Side-chain substitutions in a minibinder against a pyruvate/ketoisovalerate oxidoreductase domain

The starting design was a helical minibinder of 94 residues, set against a bacterial pyruvate/ketoisovalerate oxidoreductase catalytic domain-containing protein. Every verdict on binding came from a computed interface, and neither structures nor outcomes were measured.

Target sequence: MAKVTEITVWTRGVVMDKEARDIANAFGQAAKMEGRFVQAFDNYEDLPDRVLVTTRKYVRISDEEIEMKYLYVNERPDVVVVVEPTIIKGINVLRGMPDGGLLLINTNRPIDYMLQFIPNVDQLGAVATVDADGISGIRTVDFSGSEGGVDAAGIGAGIASPILGAMAKVTGMAKKENLAKIISDVAAMERGYQEVKIQKFRKARSVYFWGG

Starting binder: MSREEKEIRNSKIFMEKVKKNKELRKLFKEFKEEDVLKVFVDALVRWLYDKDELFEELEEEEFEKYADEFVEKLVKIKNSKKYNNLLKKYVKKN

A model of the two together, with the target as the first chain:
């Protein structure tokens, strides 16, 4: 069987659900443009009494054709991306991650602050943060009256573009040049690429080469 | 009370405050009510997070204070260009 890299994008709420889908689809499409085999799919369940349902978007990437059997979740995510940082304190998003995996969080908080909420830090090969809300100017309630924010249409017009730039930088699994052909806000993507912060953990036997 | 039960309770409290606010409910004439409410809940969750509070962990009395404050902030900004554009992107019109 081919080695398949599993990327899980976690979010909650209806606004960030679109952004997470854009992230998964655009990242997968860029990897496909680079000659790799890609699957992208959602895990969605209907919870009618709740407005803040957590959802996951999945991307699976391989140098060889991917067998479609048993495809309902990423059971062993090599990369976890958290679009909605409010998830971190309540959910173990690293469940099933192989030793040495990557966690990327959309937050303006320092890595040291975020690490205190991660119960299984020993699994991590790296943790990264990008302040995509700040880059895109979409802090949903901003009373400063500043100009900016999300006013363009298209893929990645919100916070997806800076997160995609960060993903390109720290995973090395899609080139930012190919993402630039897919997304609408290339400048925000470039800022995400340049501004992502990464802390690597020493792993004697890791097969991963997380960048930054 | 579980996090899920607190989440459901706090959601209902906040959504009722929005529905009863005469300025905010004007948005329901132009936009689908359920979509507006969902967007405002998403915004409240992130606003609380910026204040180091978790939506699903707040007790009722404390949550109501935050919800009242947030409703007042929403009234002040609902006509701003930035947030009107955001609503048009994520909320379906009637």
């Amino acid at each position: 069987m081919a080695k398949v890299t599993e990327i899980t994008v976690w979010t909650r709420g209806v606004v960030m659900d679109k952004e997470a889908r854009d992230i998964a689809n655009a990242f997968g499409q860029a990897a496909k443009m680079e000659g790799r085999f890609v699957q992208a799919f959602d895990n969605y369940e209907d919870l009618p009494d709740r407005v803040l349902v957590t959802t996951r978007k999945y991307v699976r990437i391989s140098d060889e054709e991917i067998e479609m059997k048993y495809l309902y979740v990423n059971e062993r995510p090599d990369v976890v991306v958290v679009v909605e940082p409010t998830i971190i304190k309540g959910i173990n998003v690293l469940r099933g991650m192989p030793d040495g995996g990557l966690l990327l969080i959309n937050t303006n908080r320092p890595i040291d602050y975020m690490l205190q909420f991660i119960p299984n830090v020993d699994q991590l090969g790296a943790v990264a943060t990008v302040d995509a809300d700040g880059i895109s100017g979409i802090r949903t309630v901003d009373f400063s009256g500043s100009e900016g924010g999300v006013d363009a249409a298209g893929i990645g017009a919100g916070i997806a573009s800076p997160i995609l730039g960060a993903m390109a930088k720290v995973t090395g699994m899609a080139k930012k040049e190919n993402l630039a052909k897919i997304i609408s806000d290339v400048a925000a993507m470039e800022r995400g690429y340049q501004e992502v912060k990464i802390q690597k953990f020493r792993k004697a036997r890791s097969v991963y080469f997380w960048g930054g | 009370m579980s996090r899920e039960e607190k989440e459901i309770r706090n959601s209902k409290i906040f959504m009722e405050k929005v529905k009863k606010n005469k300025e905010l409910r004007k948005l329901f004439k132009e936009f689908k009510e359920e979509d507006v409410l969902k967007v405002f809940v998403d915004a409240l969750v992130r606003w609380l997070y910026d204040k180091d509070e978790l939506f699903e962990e707040l007790e009722e009395e404390e949550f109501e204070k935050y919800a009242d404050e947030f409703v007042e902030k929403l009234v002040k900004i609902k006509n701003s260009k930035k947030y009107n554009n955001l609503l048009k992107k994520y909320v379906k019109k009637n």

The binder's third helix lay at the centre of the interface. Its Val39, Val41 and Val45 rested against target Val15, Val51 and Leu52, while its Asp42 hydrogen-bonded to the target backbone. Binder Arg46 paired with target Glu84 and Asp133, and the following loop reached target Arg12, Lys89 and Arg109. Helices 1, 4 and 5 supplied flanking contacts. Each trial was compared with the parent sequence, meaning the best design up to that point.

Trial 1. F70D+K82S replaced binder Phe70, which met target Val141, and binder Lys82, which hydrogen-bonded to the backbone of target Gly137. The model expected binding to fall, and the pair was dropped. No reliable pose emerged. A carboxylate beside a nonpolar patch may have been costly, but the two effects could not be separated.

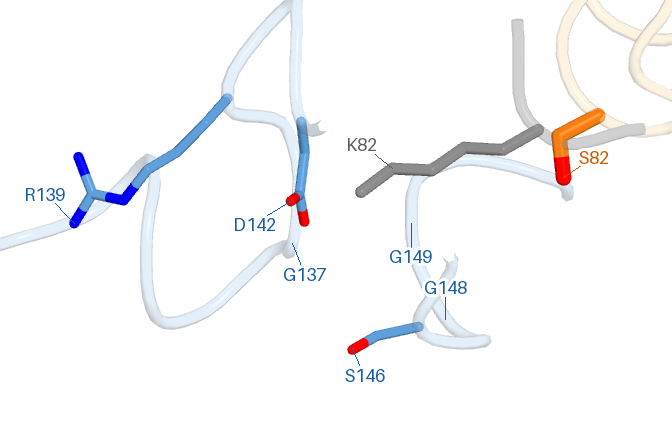
K82S, with the variant laid onto the parent's pose, showing the old side chain in gray, the new in orange and target residues including Gly137, Arg139 and Ser146 in blue. The close-ups each come from a single predicted structure, whose polar contacts are dashed; the description keeps to bonds found in a majority of the models.

Trial 2. K73Y altered a helix 4 lysine that leaned on target Phe143. With it introduced, the prediction was steady binding, so the parent sequence stood. The tyrosine touched target Val141 as well as Phe143, apparently without net benefit.

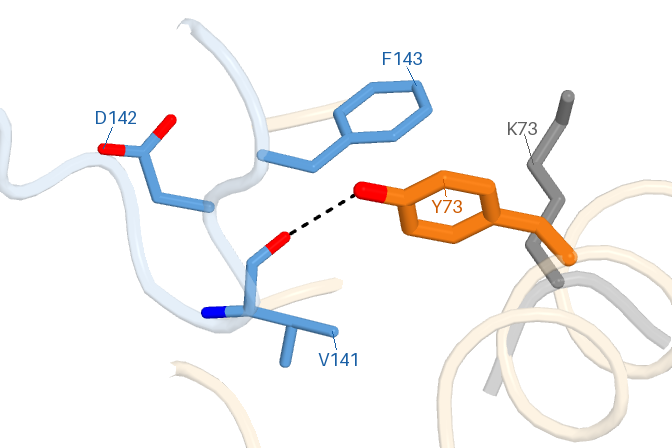
K73Y beside target Val141, Asp142 and Phe143.

Trial 3. R3K shortened a helix 1 side chain that grazed target Lys89 and Gly90. The mutant was predicted to be affinity-neutral and was not kept. The lysine found no lasting contact, and there had probably been little to lose.

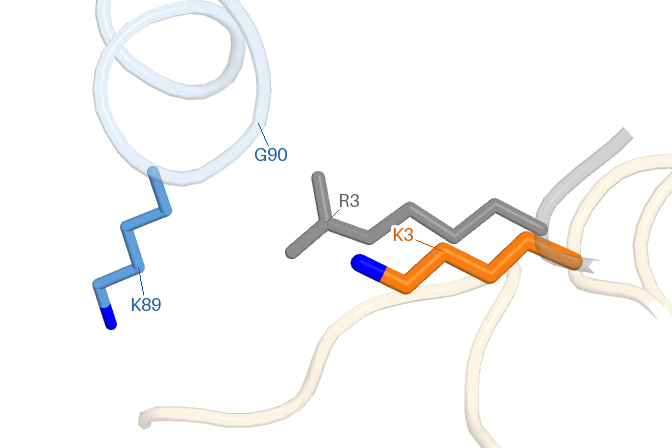
R3K near target Lys89 and Gly90.

Trial 4. F70A removed the helix 4 ring resting on target Val141. Modelled binding stayed put, as did the parent sequence. The alanine met target Phe143, and binder Ala43 gained contact with both target residues, perhaps compensating. Loss of the ring alone therefore seemed unlikely to explain trial 1.

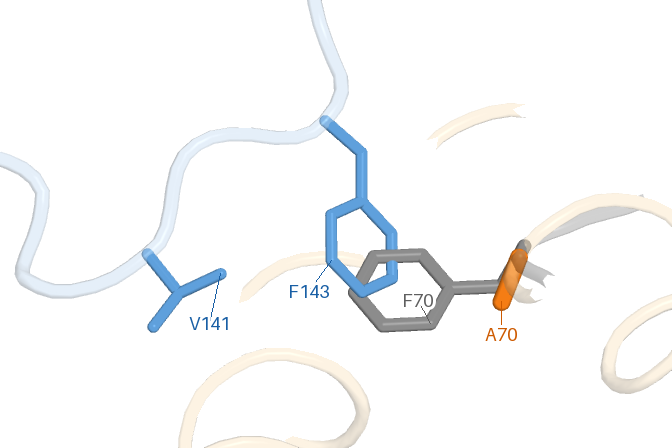
F70A beside target Val141 and Phe143.

Trial 5. R25K exchanged basic residues in helix 2, where the arginine had no stable target partner. The predicted strength of binding persisted, and the variant was set aside. The lysine was equally uninvolved, as suited a conservative change outside the interface.

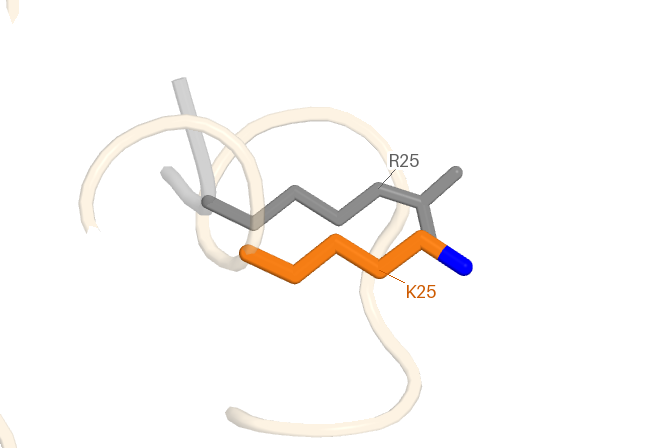
R25K, with no target residue close enough to draw.

Trial 6. K73A+Y83F trimmed the lysine lying against target Phe143 and replaced a helix 5 tyrosine hydrogen-bonded to the backbone of target Thr140. Binding was expected to hold, and neither substitution was retained. Binder Ala73 lost touch with the target, while binder Phe83 met target Phe143, possibly offsetting the lost interactions.

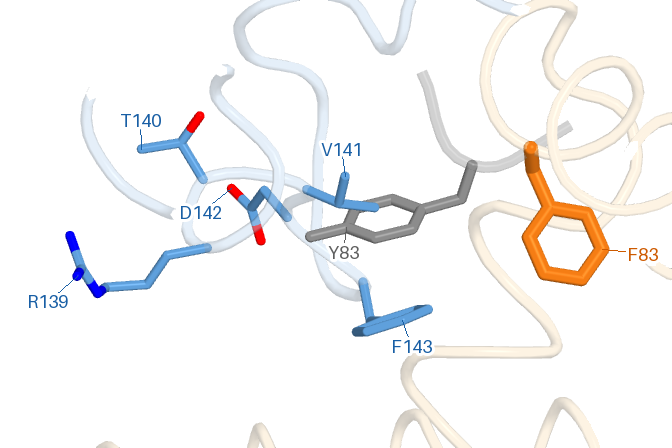
Y83F beside target Arg139 through Phe143.

Trial 7. L74F+K82R changed a helix 4 leucine with no regular target contact and the lysine bonded to target Gly137. The calculation indicated steady binding, leaving the parent sequence in place. In a shifted pose, binder Phe74 met target Val141 and Phe143, and binder Arg82 brushed target Asp151 and Ala153. Binder Ile77 left target Phe143, so gains and losses may have cancelled.

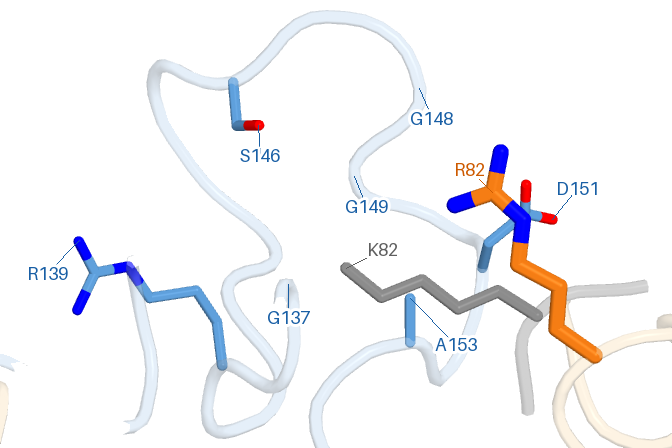
K82R among target residues including Gly137, Asp151 and Ala153.

Trial 8. L54E put an acid in the loop after helix 3, where the leucine lay against target Lys89. The mutant was predicted to be strongly affinity-enhancing and became the parent sequence. The glutamate preserved that packing and added a salt bridge to the same lysine. This charge pairing probably outweighed losses elsewhere, including the bridge from binder Glu7 to target Arg50.

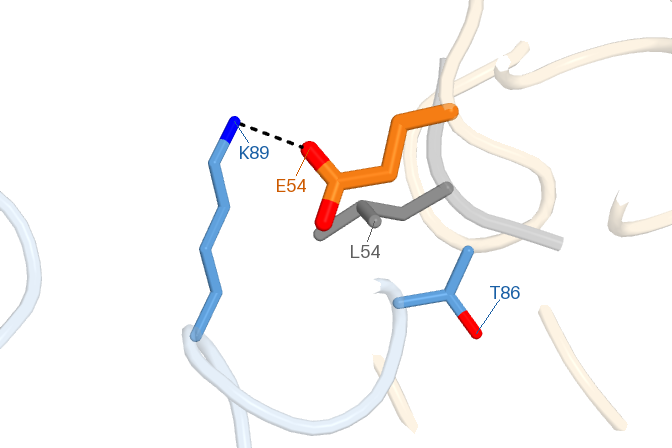
L54E beside target Thr86 and Lys89.

Trial 9. E7W replaced a helix 1 glutamate touching target Leu52. Computed binding went down, and the glutamate stayed. The tryptophan spread across target Arg12, Val51 and Leu52, but binder Val45 parted from target Thr86. Its bulk may have disturbed the seating of helix 3, or an acid may have been better suited near the arginine.

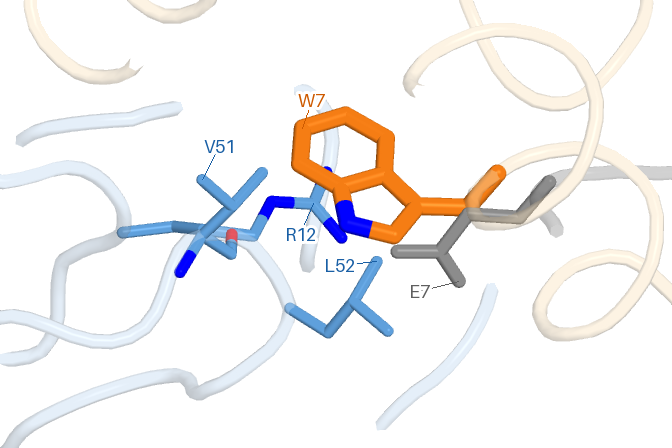
E7W beside target Arg12, Val51 and Leu52.

Trial 10. W47Q replaced a helix 3 tryptophan that had no persistent target contact. The predicted strength of binding shrank sharply, and the variant was discarded. The glutamine met target Asp142 and Phe143, hydrogen-bonding to the latter's backbone, but the binder shifted and lost contacts with target Val14, Val15 and Leu52. The tryptophan plausibly supported the binder's own fold.

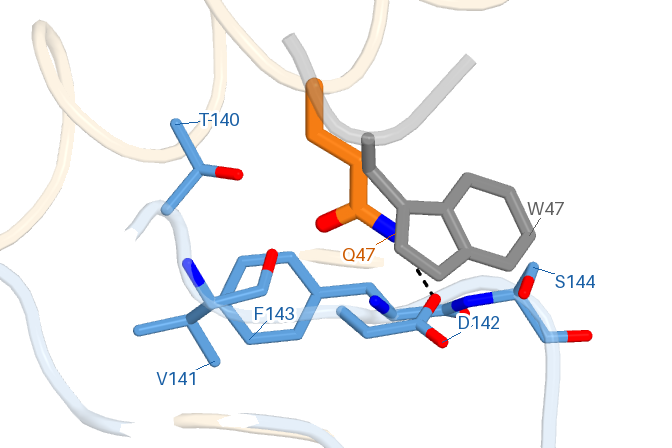
W47Q beside target Thr140 through Ser144.

Trial 11. K73I+L86F changed binder Lys73, by then without a steady partner, and binder Leu86, which touched target Val150 from helix 5. The model expected binding to rise, and both entered the parent sequence. The isoleucine met target Val141 and the phenylalanine target Val15. Better nonpolar packing was the likely cause, though neither substitution could take sole credit.

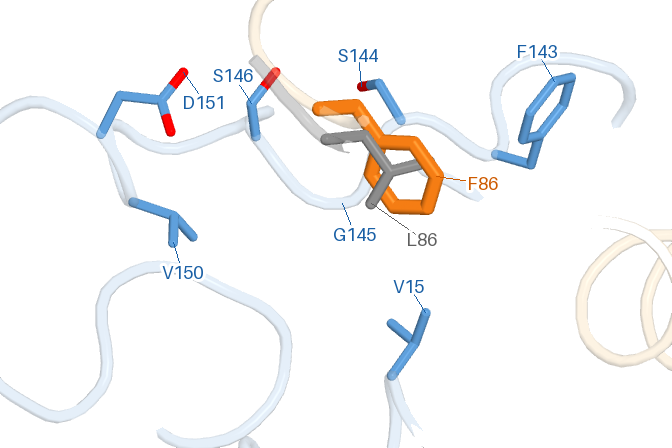
L86F among target residues including Val15, Phe143 and Val150.

Trial 12. F55L reduced a loop side chain that rested on target Leu52. With it introduced, the prediction was tighter binding, and it was carried forward. The leucine only skimmed that residue, while binder Arg46 gained contact with target Met16. The smaller group may have let helix 3 settle, but the contacts offered no clear explanation.

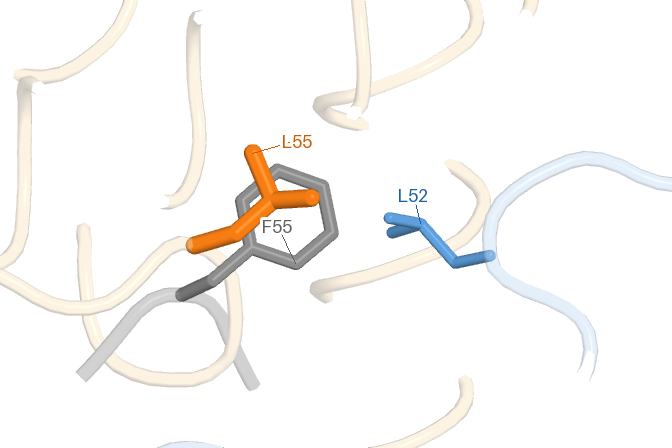
F55L beside target Leu52.

Trial 13. F86S removed the ring lying against target Val15. The computed classification was strongly affinity-reducing, so the phenylalanine remained. The serine touched target Ile155 instead, and binder Glu57 lost its salt bridge to target Lys89. A small polar group apparently could not replace hydrophobic bulk here.

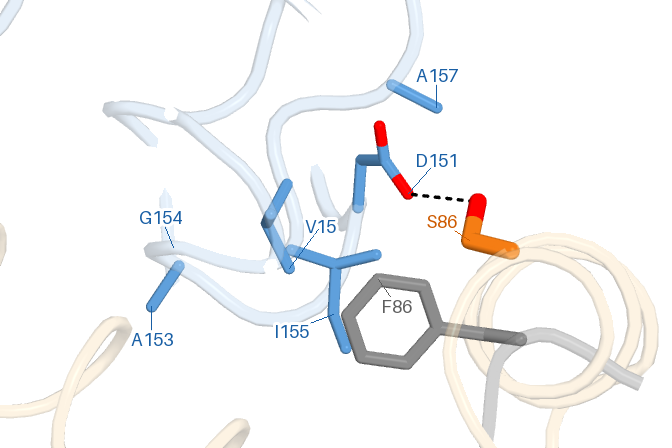
F86S among target residues including Val15 and Ile155.

Trial 14. Y49G deleted a helix 3 side chain nestled against target Pro85, Thr86 and Arg109. This tyrosine also hydrogen-bonded to target Thr107 and, through its backbone, to Arg109. Predicted binding went down steeply, and the change was rejected. The glycine held none of these contacts and may also have destabilized the helix.

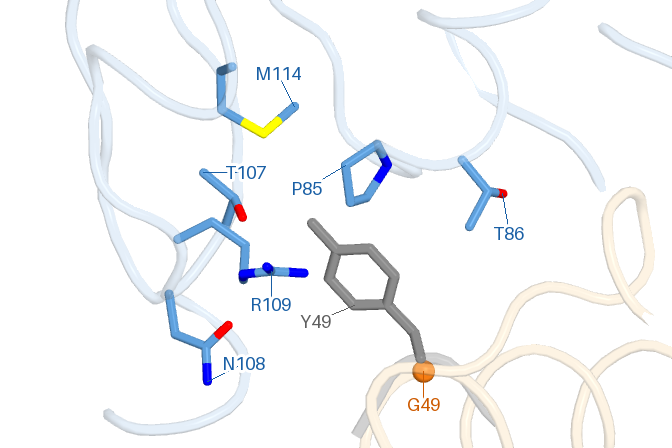
Y49G among target residues including Pro85, Thr86, Thr107 and Arg109.

Trial 15. Y49Q exchanged the same tyrosine, with its packing and hydrogen bonds, for a flexible amide. Modelled binding strength shrank greatly, and the tyrosine was kept. The glutamine retained only the contact with target Thr86. Because glutamine suits helices, the missing phenolic ring was the likelier cause of both results.

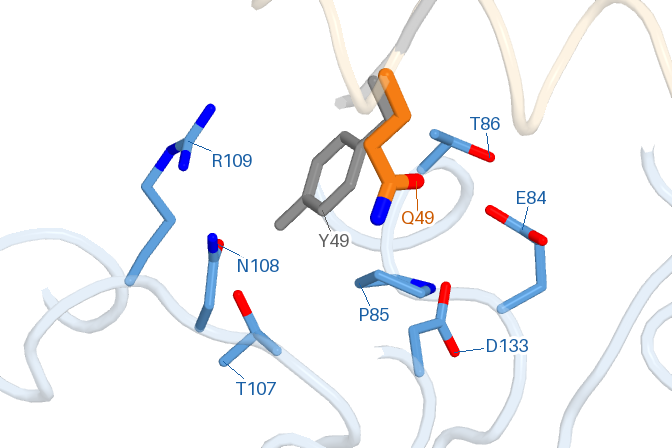
Y49Q among target residues including Pro85, Thr86 and Thr107.

Trial 16. A43L enlarged a helix 3 alanine that by then had no consistent target contact. Binding was expected to hold, and the parent sequence was unchanged. The leucine reached target Ile155, suggesting that there was room here but little reward for filling it.

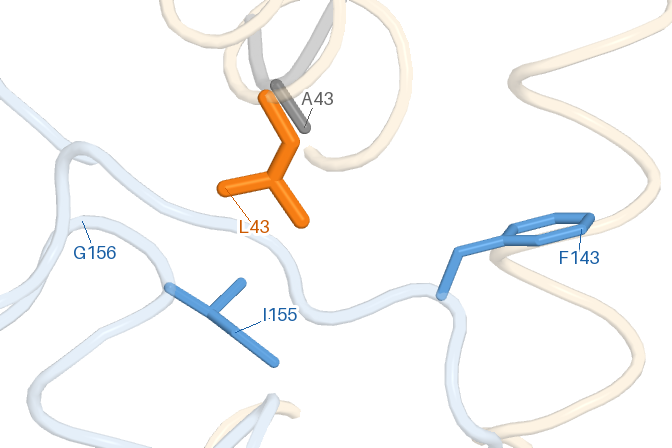
A43L near target Phe143, Ile155 and Gly156.

Trial 17. F70G+F86Y removed the ring of binder Phe70, no longer in steady target contact, and added a hydroxyl to the ring against target Val15. The prediction was much looser binding, and the pair was dropped. The pose moved, with the tyrosine meeting target Val150 and Ala152 instead. Glycine may have weakened helix 4, or the hydroxyl may have suited the nonpolar site poorly; neither was tested alone.

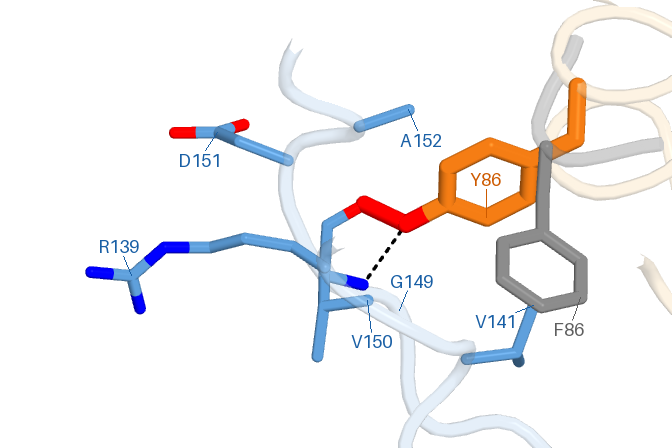
F86Y, with the old binder laid onto the new pose, near target residues including Val150 and Ala152.

The best design was that of trial 12, carrying L54E+F55L+K73I+L86F. Its interface was modelled with confidence, and its predicted binding far exceeded that of the start.

Final binder: MSREEKEIRNSKIFMEKVKKNKELRKLFKEFKEEDVLKVFVDALVRWLYDKDEELEELEEEEFEKYADEFVEILVKIKNSKKYNNFLKKYVKKN

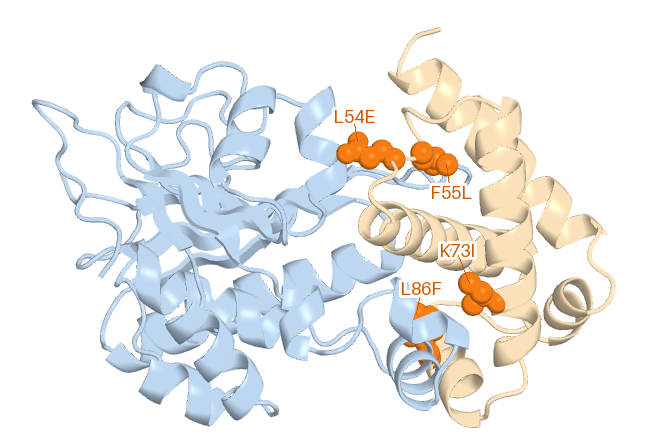
The final complex, with the target pale blue, the binder pale orange and the side chains differing from the start as orange spheres.

The predictions favored an interface built on binder helix 3. Its valines covered target Val15, Val51 and Leu52, its Asp42 bonded to the target backbone, and its Arg46 and Asp50 paired with target Asp133 and Arg139, although none of these was varied. Among tested binder positions, the preferences were tyrosine at 49 for packing and hydrogen bonding, glutamate at 54 opposite target Lys89, leucine over phenylalanine at 55, and phenylalanine at 86 against target Val15. Isoleucine at 73 was favored only as part of a pair.

The predictions argued against tryptophan at binder position 7, a small polar residue at 86, and the combinations placing aspartate or glycine at 70. They also favored keeping binder Trp47, even though it made no steady contact with the target.